The target is restriction endonuclease subunit S from Companilactobacillus, possibly a single domain of it: MVPEIRFADFTGDWEQRKSGEIFSSTSKKGYPELPVLSVTQDHGVVKRENLNIDIKYDKTTLKNYKLVSNGDFIISLRSFQGGFELSRTRGIVSPAYTVFEFKNPREHNHEFWKNWFKTFKFIQSLKTITFGIRDGKSISFSEFKSLRNTFPADVKEQEQIGNLLEKIDSVINLQHEQLNKLESLKKYLLQKLFI

The starting binder is a nanobody, numbered sequentially along its chain: DVQLVESGGGVVQPGGSLRLSCVASGYSISDFIMGWYRQAPGKEREKVAHIEGSDTTDYADSAKGRFTISRDESKNTVYLQMNSLRPEDTAAYYCRAFDEYTARQYWGQGTLVTVSS

In silico complex, binder last:
Amino acid sequence: MVPEIRFADFTGDWEQRKSGEIFSSTSKKGYPELPVLSVTQDHGVVKRENLNIDIKYDKTTLKNYKLVSNGDFIISLRSFQGGFELSRTRGIVSPAYTVFEFKNPREHNHEFWKNWFKTFKFIQSLKTITFGIRDGKSISFSEFKSLRNTFPADVKEQEQIGNLLEKIDSVINLQHEQLNKLESLKKYLLQKLFI
Amino acid sequence: DVQLVESGGGVVQPGGSLRLSCVASGYSISDFIMGWYRQAPGKEREKVAHIEGSDTTDYADSAKGRFTISRDESKNTVYLQMNSLRPEDTAAYYCRAFDEYTARQYWGQGTLVTVSS
């Protein structure tokens, strides 16, 4: 199978492999001084302190939290709604989260896989393994291991796809920021130009 | 939809105990940061305790040593055991479910606790 749109100079079928052949889970603990991270729908993996919620745990509690390294993925607690998120921040997460990494990081591109996990096809495949499970349960790594993924074998093709989508995301974010600034300006002018 | 129903409030003497319950429906409580908040008349609502799916807990200073948050996944219920109650603990107590993924929060209707001498 090949995509309908493709960068020049790439040929051949995309590979299909189970997640267990590509990824391994991690569960390193004992880093209570690192920032606690949250997995969010709109902003990916962020520091919990940036969510402006009043949640503080002592260092003895945080010793049991899992290390997240730059380039790790995290399965959120609401995972069949597309909650597979890439972290670009070193930190720690609750033991309830699943943290996973590439077995062979030189063969794969992080931004490609971040976007693969957002595709309709991947999200639909999550529903096949959660059949009969009540809403709100997180997908375990064991369940994730059985899912099939379709991707280009050539990491350069993954990189071009990942880079394109990263650039598009950057433009989208800038447009949102510009819209927010204009809305704030209008609100200010409505307050100051009228009685 | 997540629905939260609190119970267990009432009138109690200083030094007494109450156990509050929060029954959730719609989603598993393990998916949320569950918490108890309280609001005394004329005051802002304040945190009492939180618990998340790993059984990690956090307490406000006013609750430490006297209050215990816990949960029972089989009943989809969060509890607040309140011991050594004082008149200043008089408030409406609210259960909250916070979904970090969507940044949405859900509140129960509240249960009244009155500590009167």

All structures here are computed rather than measured, and every effect rests on a structure prediction model's scoring of the interface.

What do S28→Y and D99→E do together? In the binder, S28 of CDR1 only grazes target R134 and D135, while D99 of CDR3 forms a salt bridge with target R78.

Prediction: Binding is essentially unchanged. Y28 rests against R134, and E99 keeps the salt bridge while also packing on R78. Binder Y101 trades its own packing on R78 for a hydrogen bond to target E85, so gains and losses may cancel. The starting design remains the current lead.

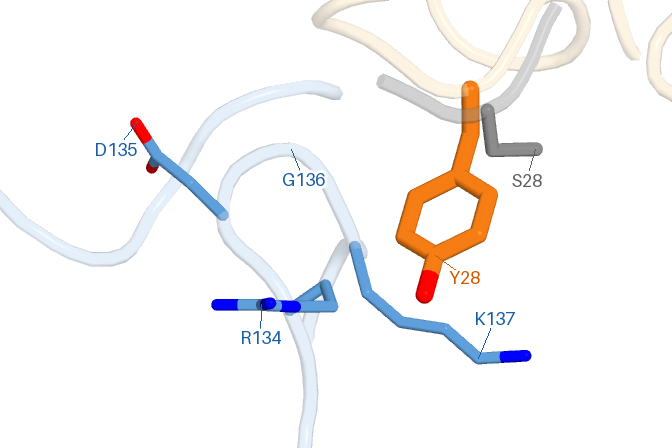
S28→Y near target R134, D135, G136 and K137, with the old side chain gray, the new one orange and target residues blue. Throughout, dashed lines are the polar contacts of just the one model drawn; a bond that most other predictions lack is treated as absent in the text.

How does the binder respond to D99→S, which removes the charge that pairs with target R78?

Prediction: The two designs rank about level, and the edit is not kept. S99 hardly reaches R78, but binder E100 now packs on target I53 and binder Y101 hydrogen bonds to target E85. Either the salt bridge contributes little here, or these neighbors make up for it.

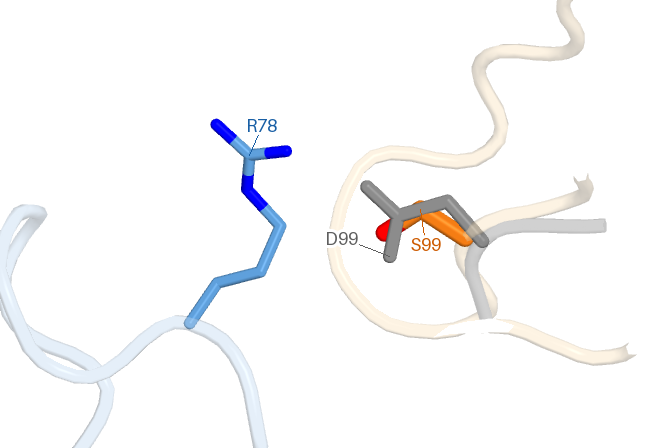
D99→S beside target R78.

What about F32→L with T56→S? Binder F32, in CDR1, just brushes target R78, and binder T56, in CDR2, lies against target Y57 and T61.

Prediction: The calculation has no real preference, so the current lead stays. L32 has no steady contact, and S56 only skims target T61, Y65 and P95. Binder K47 also loses its bonds to target D54, which suggests that these contacts are dispensable.

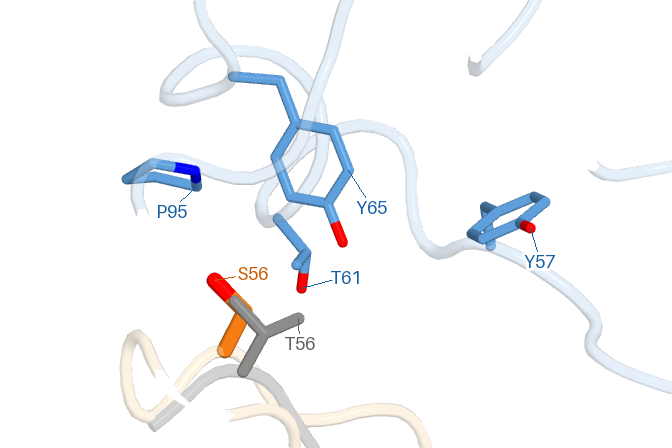
T56→S among target Y57, T61, Y65 and P95.

What happens with Y101→R? This CDR3 tyrosine packs against target V39, T40, Q41, S76, R78 and G83, and hydrogen bonds to the backbones of Q41 and G83.

Prediction: Affinity is expected to fall, and the tyrosine stays. R101 keeps the backbone bond to Q41 but loses the packing, and it brings a positive charge close to target R78. A flat aromatic ring probably fills this site better than a flexible, charged chain.

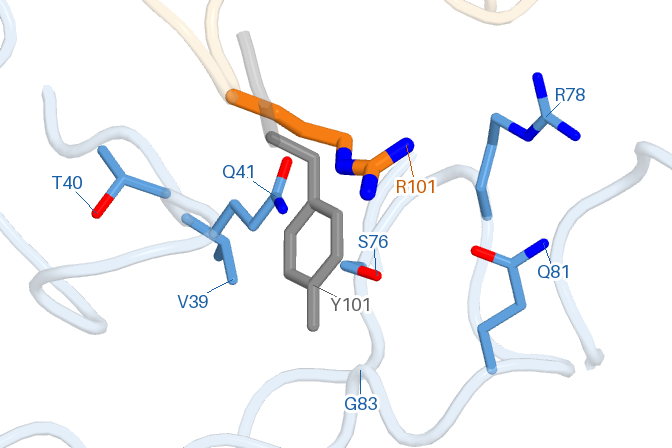
Y101→R among target V39, T40, Q41, S76, R78, Q81 and G83.

What follows from Y27→F? The edit takes the hydroxyl off a CDR1 ring that leans on target R78 and D135.

Prediction: The ranking scarcely moves, and the edit is set aside. F27 has no lasting contact with the target. Elsewhere, binder F98, R96 and H50 pick up contacts with target N52, I53 and D54 respectively, perhaps offsetting the loss.

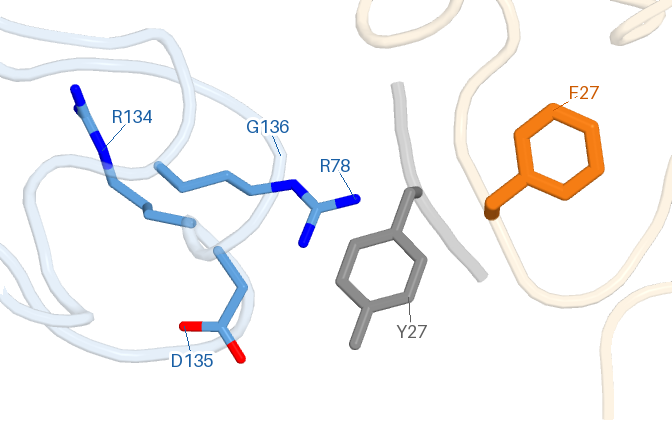
Y27→F near target R78, R134, D135 and G136.

And S28→T, which adds a methyl group to the binder serine that grazes target R134 and D135?

Prediction: Modelled binding is about the same, leaving the starting design in place. T28 makes no steady contact. With tyrosine also tolerated in trial 1, this position seems to have little say in the interface.

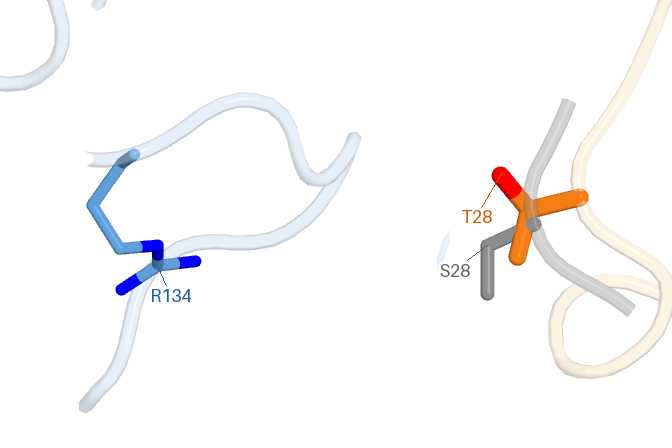
S28→T near target R134.

What does S54→R bring? This small CDR2 residue sits at the fringe of target S94 and P95.

Prediction: The variant ranks higher and becomes the current lead. R54 itself has no steady target contact, but the binder's pose shifts. Binder K47 leaves target D54 for the backbone of target K56, binder D58 hydrogen bonds to target T61, and binder K64 forms a salt bridge with target D58. The benefit presumably comes from this new seating, though the contacts do not show how arginine causes it.

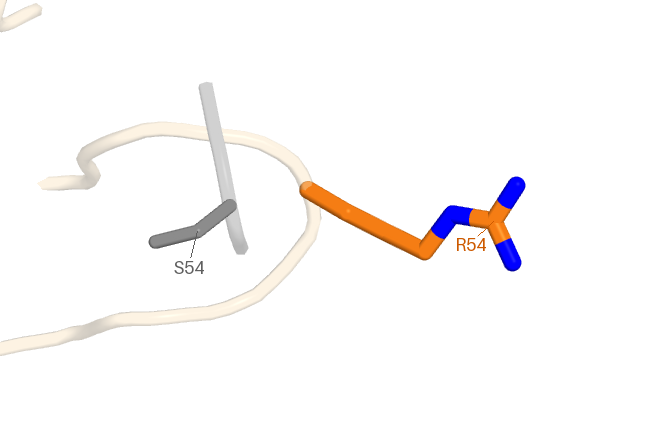
S54→R with the old binder laid onto the new pose, and no target residue near enough to draw.

How do E100→L and Y101→R fare as a pair in CDR3? E100 hydrogen bonds to target S38 and Y97 and forms a salt bridge with target R48. Y101 now packs on target T40, Q41 and R78 and bonds to the backbones of Q41 and Q81.

Prediction: The pair is strongly disfavored by the calculation and is dropped. L100 still touches S38 but cannot make the polar bonds, and R101 retains only packing on Q41. Both losses plausibly hurt, but Y101→R is costly alone, so the share due to E100→L is unknown.

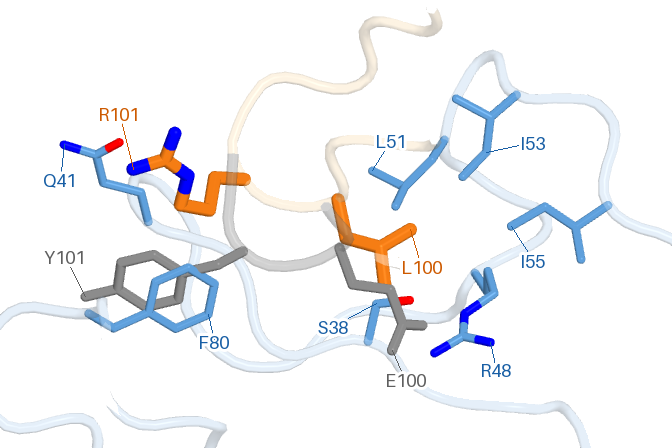
Y101→R and E100→L with target S38, Q41, R48, L51, I53, I55 and F80.

What is the effect of S30→A with D31→L in CDR1? Both binder residues lightly touch target L77, and D31 also comes near target R78 and G136.

Prediction: This design is superior by the score and takes over as the current lead. A30 packs on G136, and L31 on both R78 and G136. Nonpolar side chains likely suit this patch because glycine leaves its backbone exposed and arginine has a hydrocarbon stem to lie against. The edits arrive together, so neither can be credited alone.

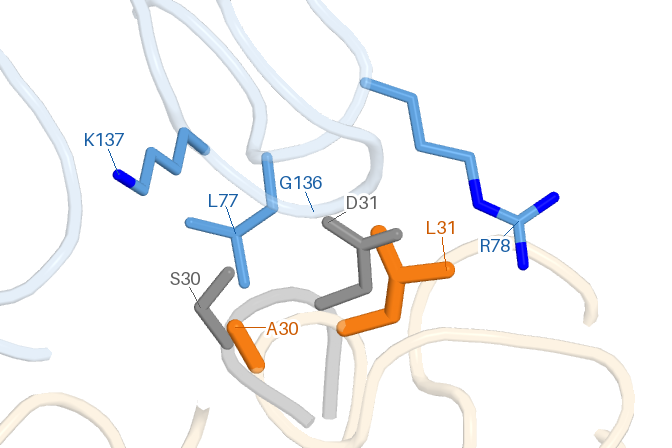
D31→L and S30→A beside target L77, R78, G136 and K137.

What comes of G53→T, which gives a side chain to a CDR2 glycine in faint contact with target A96?

Prediction: Computed affinity falls sharply, so glycine stays. T53 does pack on A96, but binder H50 comes off target Y57, binder E52 loses its hydrogen bond to target S94, and binder D58 loses its bond to the backbone of target D58. A branched residue may crowd the loop or forbid a bend that glycine allows.

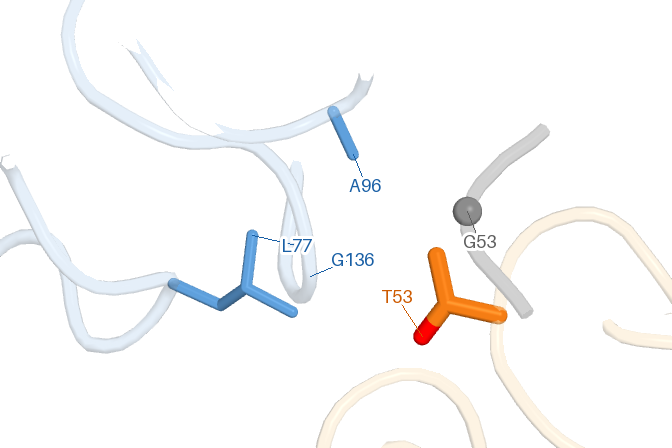
G53→T near target L77, A96 and G136.

What does Y101→R do alone in the current lead? Here the binder's tyrosine packs on target T40, Q41 and R78, with a backbone bond to Q41.

Prediction: It ranks far lower and is discarded. R101 bonds to Q41 and packs on Q41 and R78, but it loses T40 and again sets two positive charges side by side. Every variant with arginine here is disfavored, which fits a site that prefers a neutral ring.

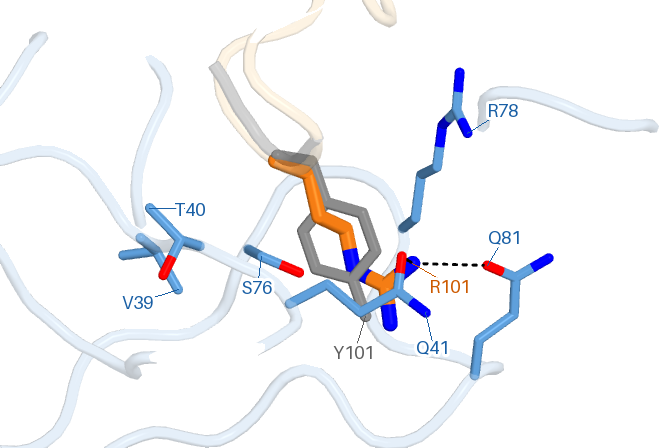
Y101→R with target V39, T40, Q41, S76, R78 and Q81.

How does D99→E fare by itself? It lengthens the binder's salt bridge partner for target R78 by one carbon.

Prediction: Modelled binding is reduced, and aspartate is retained. E99 keeps the bridge and adds packing, yet binder K47, T57 and D58 lose hydrogen bonds to target K56, T61 and D58 respectively. The same edit was part of a neutral pair in trial 1, so the extra length may matter only in the shifted pose.

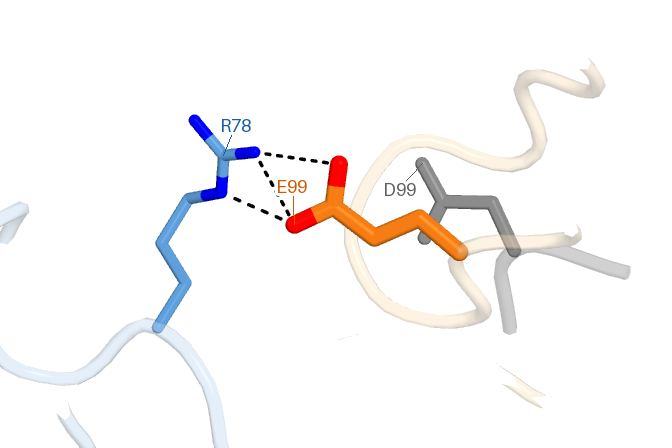
D99→E beside target R78.

What about Y59→V, at a CDR2 tyrosine that makes only glancing contact with target D58?

Prediction: The variant is inferior by the score and goes no further. V59 has no steady contact, and the same hydrogen bonds from binder K47, T57 and D58 disappear as in trial 12. The tyrosine may help by bracing this part of the binder.

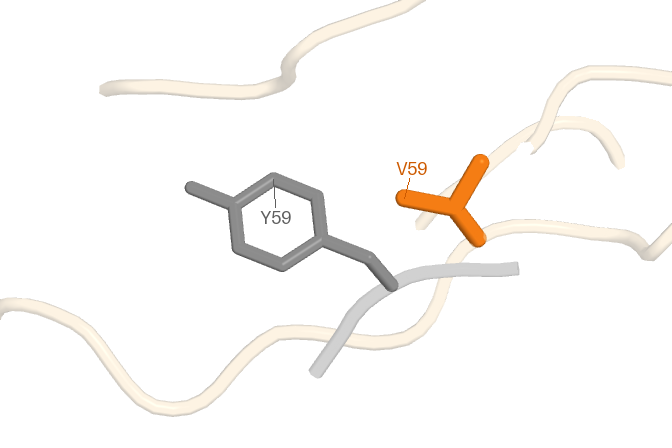
Y59→V, with no target residue close enough to be drawn.

What happens with Q105→L, at a CDR3 glutamine that has no steady contact with the target?

Prediction: Affinity is predicted to rise, making this the current lead. L105 packs on target I53, although binder K47 loses its bond to the backbone of target K56. The leucine probably extends the binder's cover over the hydrophobic patch of target L51, I53 and I55.

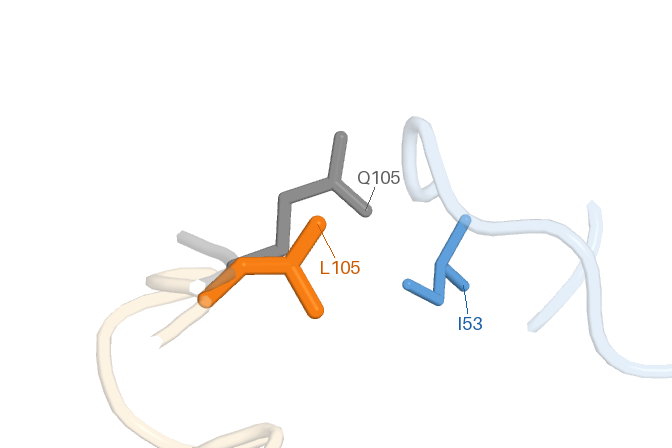
Q105→L beside target I53.

What does L105→I do? It swaps the binder leucine resting on target I53 for its isomer.

Prediction: The calculation disfavors it heavily, and leucine stays. I105 no longer holds contact with I53, and hydrogen bonds from binder H50 and D58 to target Y57, D58 and T61 are lost too. Isoleucine branches closer to the backbone, so its shape may fit poorly even though it is similarly hydrophobic.

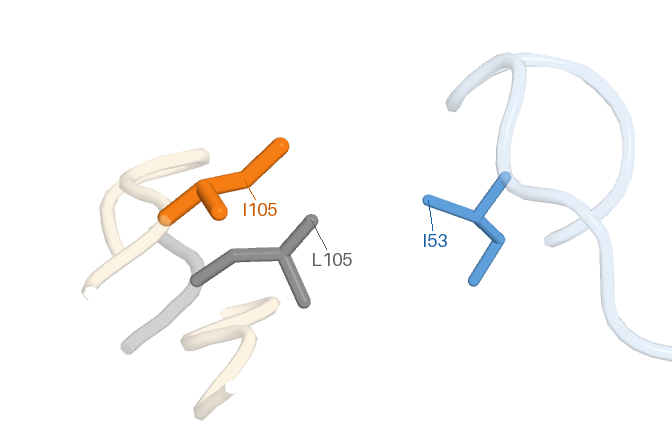
L105→I near target I53.

How does the binder take A30→P together with T56→D? At this stage, A30 in CDR1 just grazes target L77, and T56 in CDR2 skims target T61, Y65 and P95.

Prediction: The design ranks much lower and is not kept. The model cannot place the binder with confidence, so there are no reliable new contacts to read. Proline might distort CDR1, or aspartate might sit badly on an uncharged surface, but the trial cannot separate these ideas.

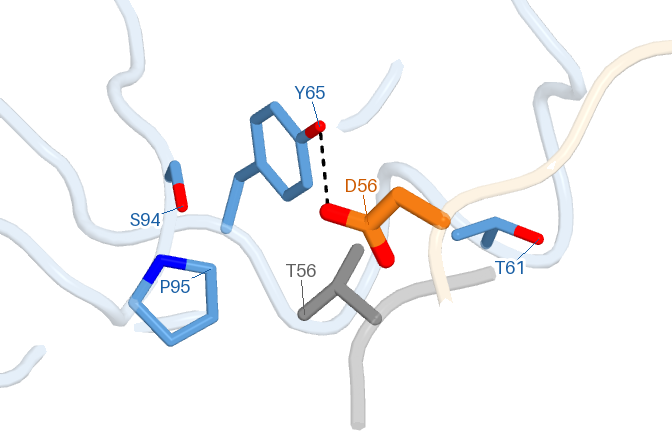
T56→D with target T61, Y65, S94 and P95.

What results from R96→N and A103→M in CDR3? Binder R96 packs on target I53, and binder A103 lightly touches target L51.

Prediction: Computed binding is greatly reduced, and the current lead stands. M103 reaches target T40, H43 and L51, but N96 has no steady contact. Binder F98 also loses target I55, and binder Y101 loses target S76. The short asparagine may uncover I53, or the methionine may displace the loop; either edit could be responsible.

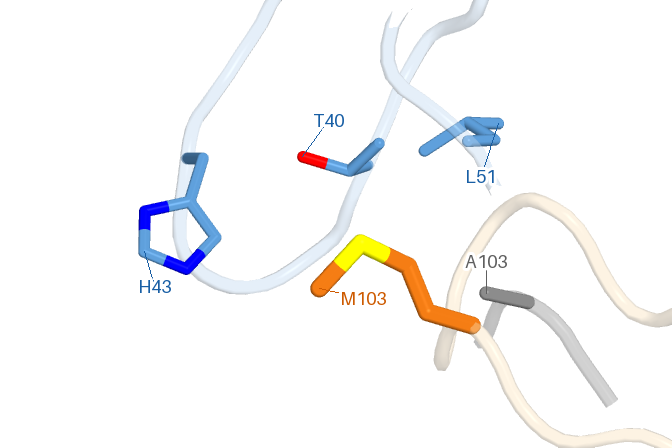
A103→M among target T40, H43 and L51.

What do F98→W and D99→E do together in CDR3? F98 lies across target L51, I53 and I55, and D99 pairs with target R78.

Prediction: The pair is inferior by the score and is left out. W98 keeps I53 and I55 but loses L51, while E99 preserves the salt bridge. The larger ring may fit less well, but D99→E alone is already disfavored in trial 12, so tryptophan need not be the cause.

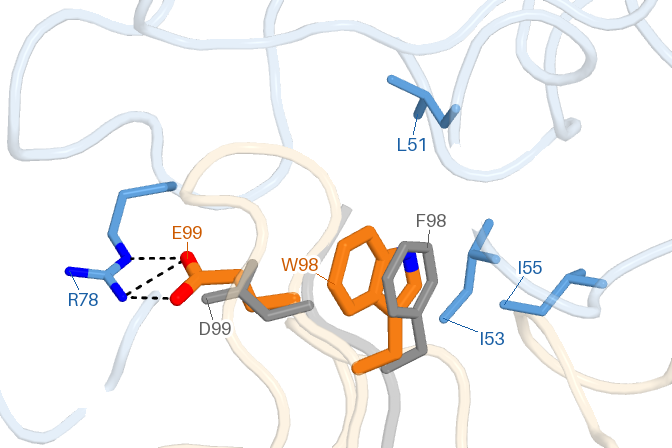
F98→W and D99→E with target L51, I53, I55 and R78.

The best design overall comes from trial 14 and carries S30→A, D31→L, S54→R and Q105→L. It ranks far above the start, and its interface is modelled with confidence. Its sequence is: DVQLVESGGGVVQPGGSLRLSCVASGYSIALFIMGWYRQAPGKEREKVAHIEGRDTTDYADSAKGRFTISRDESKNTVYLQMNSLRPEDTAAYYCRAFDEYTARLYWGQGTLVTVSS

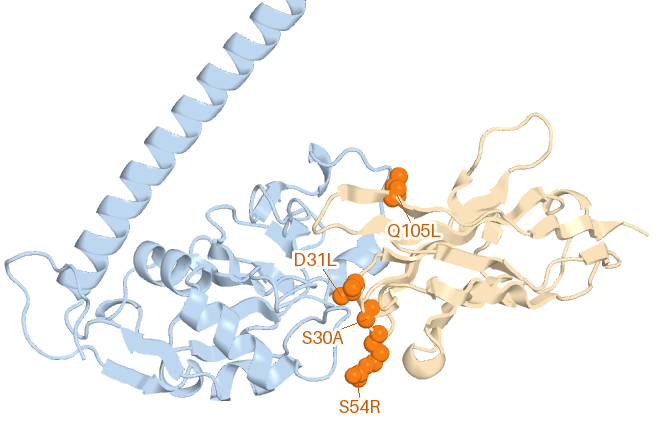
The whole final complex, with the target pale blue, the binder pale orange and side chains that differ from the start as orange spheres.

For this target, the predictions favor well-shaped nonpolar cover on two patches. Target L51, I53 and I55 take binder F98, with R96 and a leucine at 105 also resting on I53. Target R78 and G136 take L31, introduced along with A30. Binder position 101 is best served, among the residues tried, by tyrosine, which packs on target T40, Q41, S76 and R78.

The favored design also meets the target's arginines with acids: binder E52 and E100 pair with R48, and D99 with R78, although that last bridge is dispensable in the starting design. Binder H50, E52, T57 and D58 supply hydrogen bonds around target Y57, D58, T61 and Y65, and binder K64 pairs with target D58. Binder G53, R54 and Y59 seem to help indirectly, through loop shape or seating.

The calculations argue against arginine at binder position 101, threonine at 53, valine at 59, isoleucine at 105 and, in the shifted pose, glutamate at 99. They also counsel against judging an edit by its new contact alone, since several disfavored designs gain a contact while giving up hydrogen bonds along CDR2.